# A nanobody against a helix-turn-helix regulator

A protein surface that mixes helices with loops poses a double chemical problem. Its nonpolar side chains need cover, while its exposed backbone and charged groups need partners to replace the water they lose. Here the surface belongs to a helix-turn-helix transcriptional regulator from Bacilli, and the binder is a nanobody. Every structure and binding effect described is a computed estimate, plausible but unmeasured.

Target sequence: MSNSLGERVRQKRLSLNLTVQELAQKADVSASYIYAIESGQRGSRIEKLSKIAKALETSLPDIWPYDA

Starting nanobody: DVQLVESGGGLVQAGGSLRLSCAASGFTFSKYYMYWGRQAPGKGREWVSGINPDGDPLAYASSVKGRFTISRDNAKNTLYLQMNNLKPEDTALYYCVKIALTAYDETSYGPLRLYWGQGTQVTVSS

Co-folded model of the target and the binder:
């Protein structure tokens, strides 16, 4: 729960002092999409998640938990 | 079988340049996001940069911005990392990395599966 994709997105967004609306604009996705991802209500397409990761100035594997 | 084979590492003096290559096989290379990661001695893994299927670079680690350039050649199934103005801090084992899903797949709510190459060593002397 605490290390979920949505929580990592939220924590990264907050560390950059961005609102959901600001992240959505920077990533070229809707604010409702960011809200849904951060709350764990939906998965994300890799394409959109990569745009979000870029807007958060990080890599996709930093925000999506993985097995090594 | 997915295979990722890195090459082009070596010993270089600070300020020098190297070009790393990663030969990919066993999957449709042009459909996947690709990444370079690295691991310095005694440190955890660090993501260097990624690249989308169309060849557009993604975020670079702040420590390499302006010095490293990621690229790909989809006709040759090869990922590249051009490293300029190398510093001793760039000394690391460099890994070519593929995620298991295509750019258009969705998360399956489980962990992201990664495929790692064996790595190529870059050593930068001062």
């Amino acid at each position: 729960m605490s290390n979920s994709l949505g929580e990592r997105v939220r924590q990264k967004r907050l560390s950059l002092n961005l609102t959901v609306q600001e992240l959505a604009q920077k990533a070229d996705v809707s604010a409702s999409y960011i809200y849904a991802i951060e709350s764990g209500q939906r998965g994300s397409r890799i394409e959109k998640l990569s745009k979000i990761a870029k807007a958060l100035e990080t890599s996709l594997p930093d925000i999506w938990p993985y097995d090594a | 079988d997915v295979q990722l084979v890195e090459s082009g590492g070596g010993l270089v003096q600070a300020g020098g340049s190297l070009r790393l290559s990663c030969a990919a096989s066993g999957f449709t290379f042009s459909k996947y996001y690709m990444y370079w990661g690295r691991q310095a001695p005694g440190k955890g893994r660090e993501w260097v940069s990624g690249i989308n299927p169309d060849g557009d670079p993604l975020a670079y680690a702040s420590s390499v911005k302006g010095r490293f350039t990621i690229s790909r050649d989809n006709a040759k199934n090869t990922l590249y990392l051009q490293m300029n103005n190398l510093k001793p801090e760039d000394t690391a084992l460099y890994y070519c990395v593929k995620i298991a899903l295509t750019a258009y797949d969705e998360t399956s709510y489980g962990p992201l599966r990664l495929y790692w190459g064996q790595g190529t060593q870059v050593t930068v002397s001062s």

Residues are numbered sequentially along each chain, without an antibody scheme. At the start, the binder's CDR3 loop forms backbone hydrogen bonds with target S44, I46, E47, W64 and P65. CDR1 meets target I46, E47, S50 and P61, while CDR2 lies against target K54, E57 and T58. Each mutant is made from the best design so far, and all changes are in the binder.

## 1. Y104N + E106Y

In CDR3, Y104 grazes target E47, and E106 rests against target S44 and R45. Y104N + E106Y is likely an improvement and is carried forward.

N104 only brushes target R45, but Y106 lies against target G43 and S44 and hydrogen-bonds to the G43 backbone. Binder Y109 gains target L5 and I37, while binder T107 loses its side-chain hydrogen bond to target S44. A flat ring may suit the exposed backbone around a glycine, though neither change is tested alone.

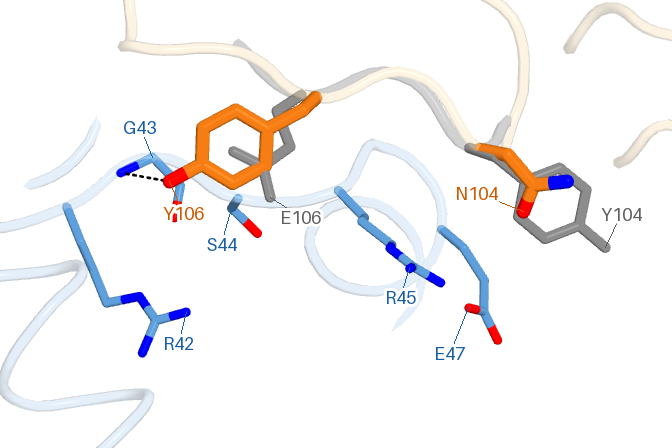
E106Y and Y104N near target R42 to R45 and E47, with old side chains gray, new ones orange and target residues blue. In every panel, a dashed line is a polar contact in that particular model; some don't hold up in repeat predictions, and the text doesn't count them.

## 2. T102I + L114I

Both positions are in CDR3, where T102 skims target I46 and L114 leans on target Y66. Set against the best design so far, this mutant is predicted to bind far more weakly.

No reliable bound arrangement emerges, so contacts cannot explain the loss. The previous design stays.

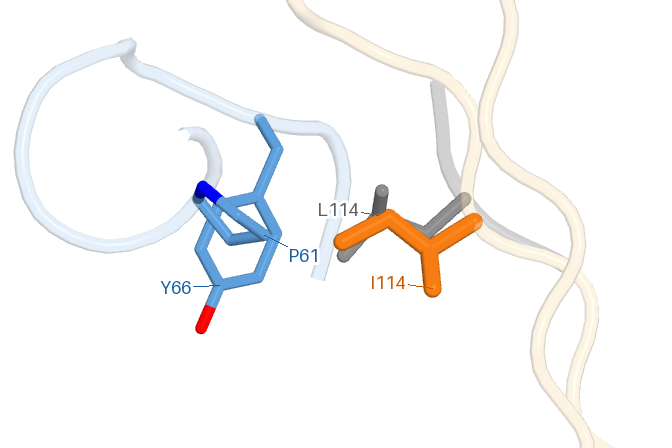
L114I with target P61 and Y66.

## 3. S108T + P111R

Further contacts in CDR3 are light: S108 with target G43, and P111 with target W64, P65 and D67. With S108T + P111R, the binder is expected to bind the target more readily, and both changes are kept.

T108 remains marginal. R111 lies along target P65 and D67, hydrogen-bonds to the Y66 backbone and forms a salt bridge with D67. Pairing a long cation with this acidic tail is the likelier source of the gain.

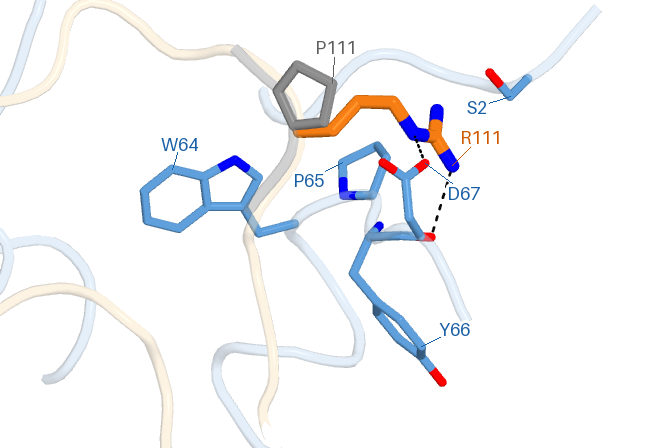
P111R with target S2 and W64 to D67.

## 4. T107V + L112I

In CDR3, T107 touches target I46 and W64, and L112 covers target P61, W64 and Y66. Their backbones bond to target S44 and P65, respectively. Predicted binding is impaired, and the mutant is dropped.

V107 keeps the threonine's contacts. I112 adds a backbone bond to target D67 but loses P61. Branching nearer the backbone may fit this patch less well, although the lost hydroxyl at 107 could also matter.

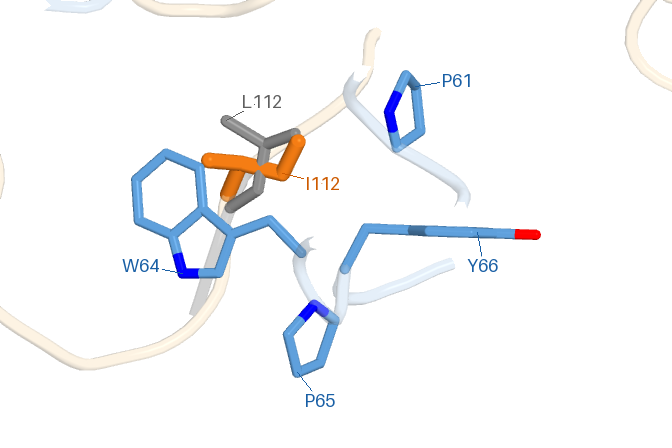
L112I with target P61, W64, P65 and Y66.

## 5. Y33I + A103F

Y33 in CDR1 contacts target I46 and S50, and A103 in CDR3 makes a backbone bond with target E47. This binder is predicted to bind far more strongly than the best design so far, and replaces it.

I33 retains target I46, while F103 keeps the backbone bond and lays its ring against E47. Binder Y35 now touches target L60 and bonds to its backbone, and binder D56 forms a salt bridge with target K54. A smaller residue at 33 may let these neighbors settle closer, but the two changes share the credit.

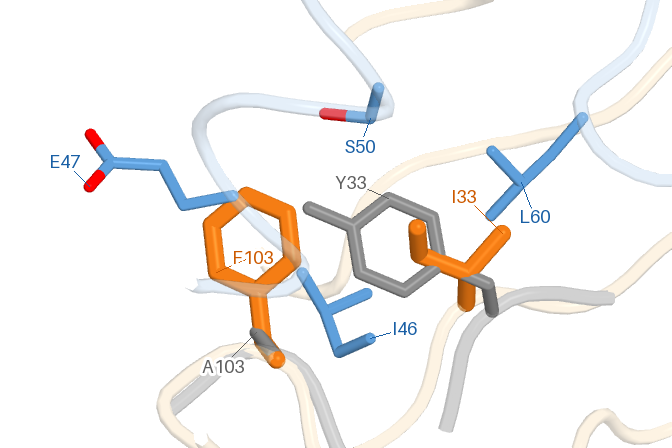
A103F and Y33I with target I46, E47, S50 and L60.

## 6. D105L + T107V

The backbone of CDR3 residue D105 bonds to target I46, while T107 bonds to target S44 and touches W64. In the model, the mutant engages the target less strongly than the best design so far, and is set aside.

Both backbone bonds survive and V107 adds target I46, but binder W116 loses target Y66. Leucine gains no contact, so these polar side chains may serve the loop's shape or solvation.

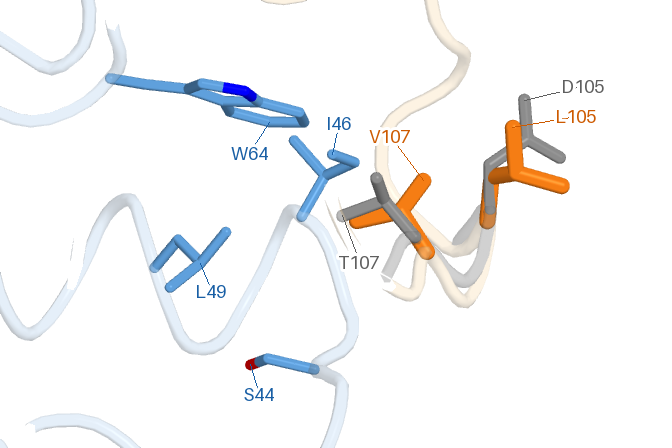
T107V and D105L with target S44, I46, L49 and W64.

## 7. K31D + T107V

K31 in CDR1 has no lasting contact with the target, whereas T107 meets target S44 and W64. K31D + T107V is likely a setback and is not kept.

D31 also stays clear of the target. V107 again adds target I46, but binder Y109 loses target S44 and L49, and binder W116 loses target Y66. Valine is the natural suspect, though the charge reversal at 31 could act at a distance.

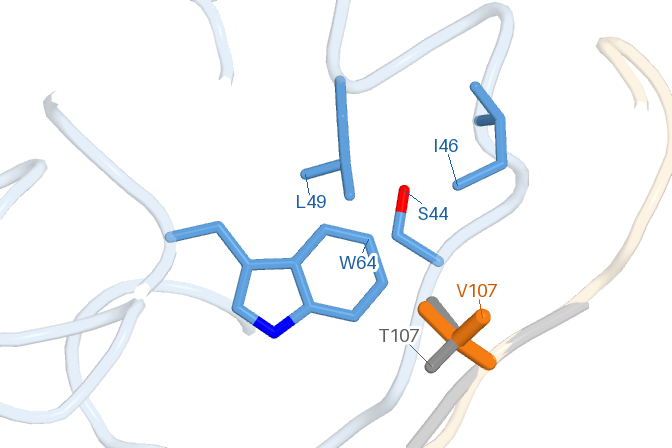
T107V with target S44, I46, L49 and W64.

## 8. T107L + L112F

T107 and L112 both touch target W64, and L112 also covers P61 and Y66. Compared with the best design so far, the mutant is expected to bind much more weakly and is discarded.

L107 reaches target I46 and L49, and F112 trades target P61 for L60. Binder Y109 loses target L5, G43 and its bond to the R42 backbone. The added bulk seems to win local contacts at a neighbor's expense.

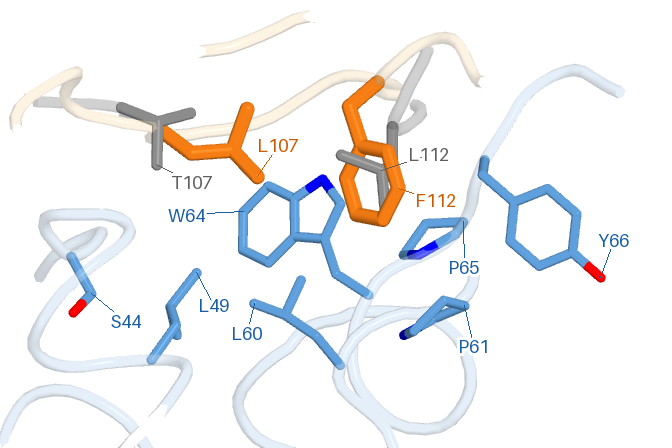
L112F and T107L with target S44, L49, L60, P61, W64, P65 and Y66.

## 9. I33G + T107R

I33 rests on target I46, and T107 on target W64. With these changes, the binder is predicted to bind far less readily, so neither is retained.

Both nonpolar contacts disappear, although R107 keeps the backbone bond to target S44. Binder Y35 also loses target L60. Glycine probably leaves a gap, and arginine's large, charged side chain may fit poorly beside W64.

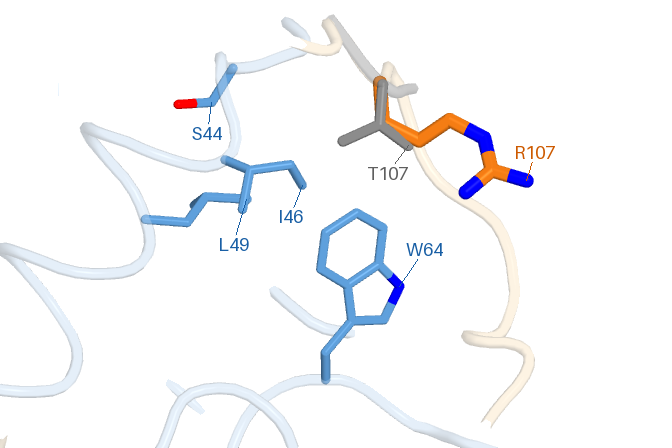
T107R with target S44, I46, L49 and W64.

## 10. Y35I + F103T

Y35 in CDR1 spans target S59, L60 and P61 and bonds to the L60 backbone, while F103 lies against target E47. Computed binding is impaired, and the best design so far stands.

T103 preserves the contacts with target E47, but I35 keeps only P61. Binder Y106 also loses target G43. Isoleucine lacks tyrosine's reach and hydroxyl, which plausibly accounts for part of the loss.

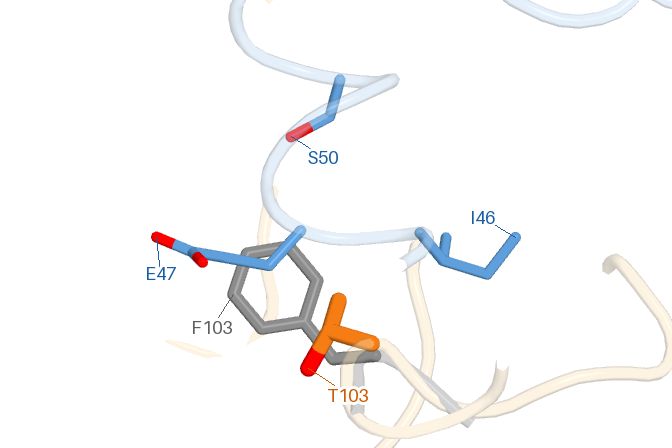
F103T with target I46, E47 and S50.

## 11. Y106E + T107V

Y106 covers target G43 and S44 and bonds to the G43 backbone, next to T107 on target W64. This binder is predicted to bind far more weakly than the best design so far and is rejected.

E106 merely grazes target R42, S44 and R45, and binder Y109 loses target L5, G43 and S44. V107 adds target I46 and L49. The drop exceeds those of the earlier valine mutants, suggesting that tyrosine serves better at 106 than an acid, despite the nearby arginines.

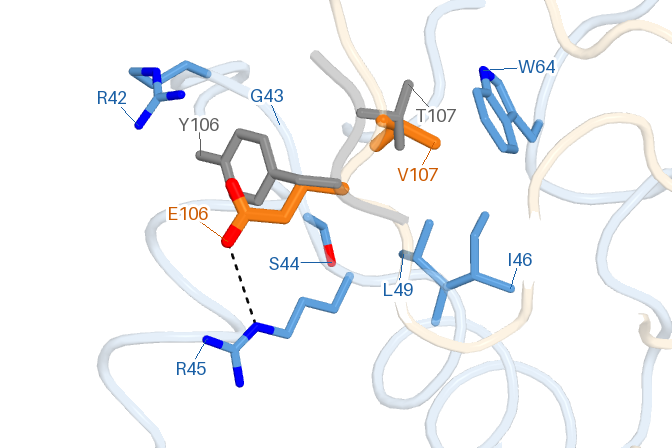
T107V and Y106E with target R42 to I46, L49 and W64.

## 12. L112I + L114I

Both CDR3 leucines touch target Y66, and L112 also reaches P61 and W64. L112I + L114I is likely a large setback, so the leucines stay.

I112 again loses target P61 while bonding to the D67 backbone. I114 keeps target Y66, but binder W116 loses it. Since the isomers are similarly hydrophobic, shape or backbone preference is the probable cause.

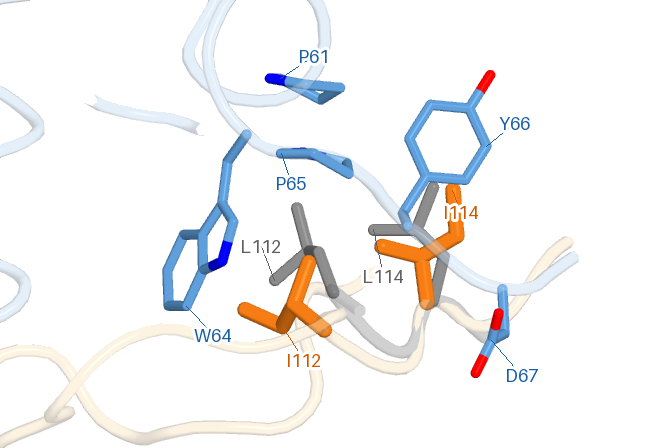
L112I and L114I with target P61 and W64 to D67.

## 13. Y106K + R111K

Y106 sits on target G43 and S44, while R111 touches target P65 and pairs with D67. Beside the best design so far, the mutant is expected to bind far more weakly and is dropped.

K111 preserves the salt bridge but not the P65 contact. K106 has no stable partner, and binder F103 loses its backbone bond to target E47. Repulsion from the target's arginines is possible, but glutamate also fares poorly at 106, so the missing tyrosine is the more consistent explanation.

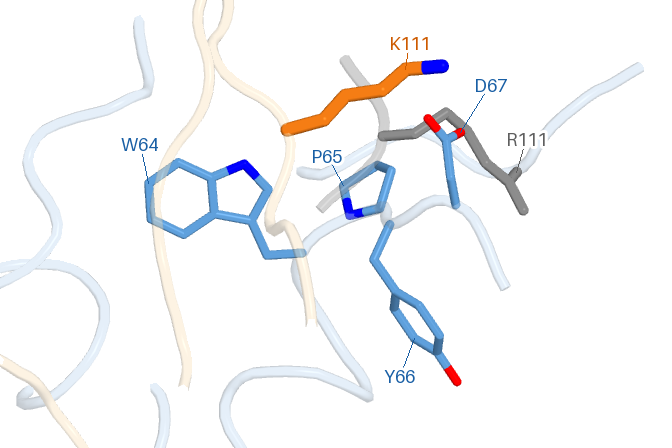
R111K with target W64 to D67.

## 14. D56Q + P57E

These CDR2 residues both hold target K54, D56 by a salt bridge and P57 through its backbone. The changed binder is predicted to bind far less readily and is not carried forward.

The model finds no dependable placement for it. Moving the charge and removing proline's rigidity may unsettle the loop, but no contacts are available to confirm this.

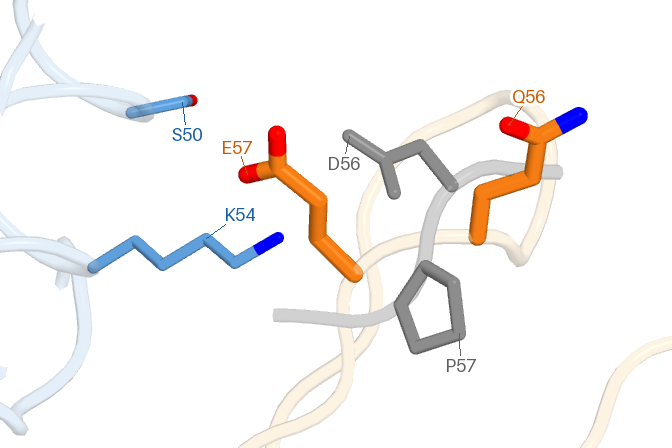
P57E and D56Q with target S50 and K54.

## 15. I33L + T102I

I33 contacts target I46, which T102 only skims. Modelled binding is greatly impaired, and both original residues remain.

L33 shifts to target S50, and I102 makes no lasting contact. Binder L101 loses target I46, and the salt bridge to target K54 breaks. Leucine may be the wrong shape at 33, but T102I also appears in the much weaker mutant 2 and could be responsible.

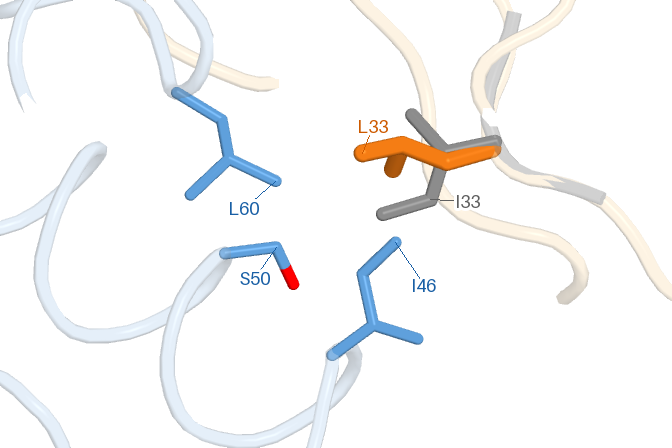
I33L with target I46, S50 and L60.

## 16. D105Y + Y106E

D105 bonds to the backbone of target I46, and Y106 to that of G43. This binder is computed to bind far more weakly than the best design so far and is discarded.

Neither new residue holds the target steadily, and binder L101 loses target I46. The stretch still carries a tyrosine and an acid, so their placement appears to matter more than composition.

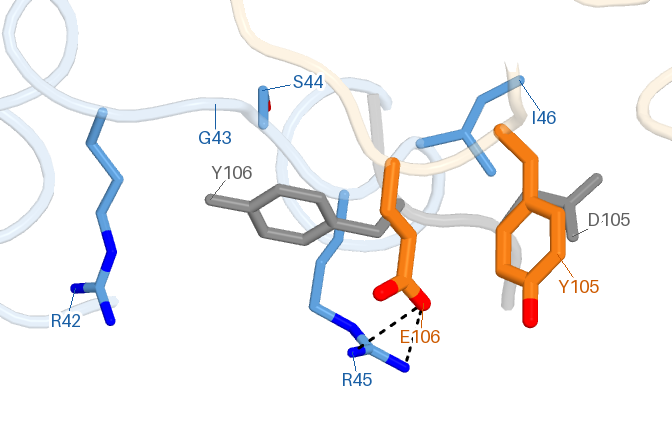
Y106E and D105Y with target R42 to I46.

## 17. D56P + D105R

D56 pairs with target K54, and D105 makes its backbone bond with target I46. The mutant is predicted to engage the target far less strongly than the best design so far, which stays.

Both interactions vanish, as do the bonds from binder Y106 and Y109 to the target's G43 and R42 backbone. Proline cannot form the salt bridge, and arginine may be unwelcome near an already basic loop.

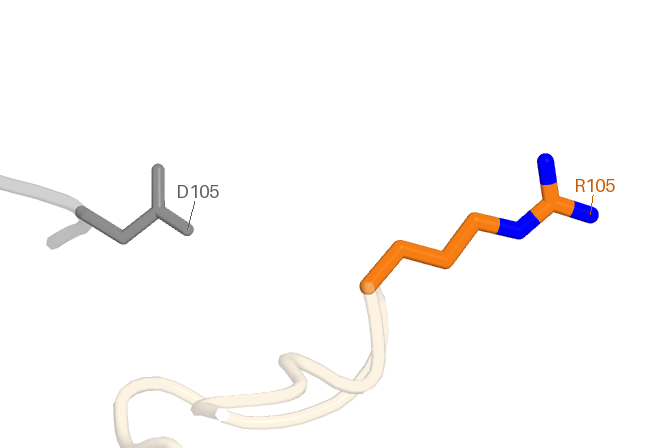
D105R, with the old binder laid onto the new pose and no target residue close enough to draw.

## 18. I33H + T107I

I33 touches target I46, while T107 meets target S44 and W64. I33H + T107I is likely a major setback and is not adopted.

H33 leaves target I46 to hydrogen-bond with S50, and I107 picks up I46. Binder Y35 loses target L60, and binder D56 loses its salt bridge. The new polar bond apparently cannot repay this disruption.

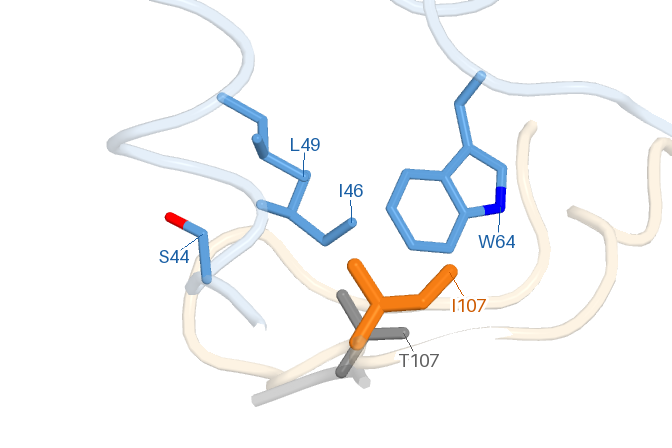
T107I with target S44, I46, L49 and W64.

## The resulting design

The best design overall is mutant 5, which carries Y33I + A103F + Y104N + E106Y + S108T + P111R. It is predicted to bind far better than the starting nanobody, with a confidently modelled interface.

Final sequence: DVQLVESGGGLVQAGGSLRLSCAASGFTFSKYIMYWGRQAPGKGREWVSGINPDGDPLAYASSVKGRFTISRDNAKNTLYLQMNNLKPEDTALYYCVKIALTFNDYTTYGRLRLYWGQGTQVTVSS

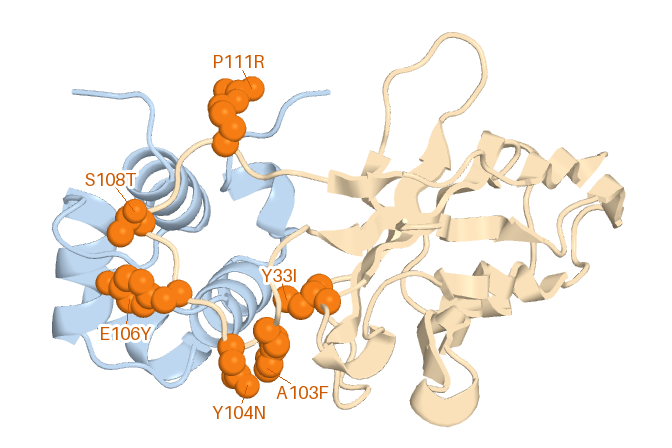
The final complex, with the target pale blue, the binder pale orange and side chains that differ from the start as orange spheres.

## What the predictions favor

The predictions favor a CDR3 that pairs its backbone with target S44 to E47 and with W64 and P65. Tyrosines at binder 106 and 109 cover the target's R42 to S44 loop and bond to its backbone. Between them, threonine is preferred at 107: every replacement accompanies weaker predicted binding, even when it adds nonpolar contacts.

The target's hydrophobic residues call for specific shapes. The favored binder places I33 and L101 against target I46, Y35 against target L60 and P61, and leucines at 112 and 114 against the patch around target Y66. Binder F103 covers target E47. Charges are favored where they have a definite partner, as with binder D56 and target K54, or binder R111 and target D67.

The predictions argue against a charged residue at 106, replacing the aspartate at 105, isoleucine at 102, 112 or 114, extra bulk at 107 and 112, and disturbing D56 and P57. Because all changes come in pairs, these single-position preferences remain inferences.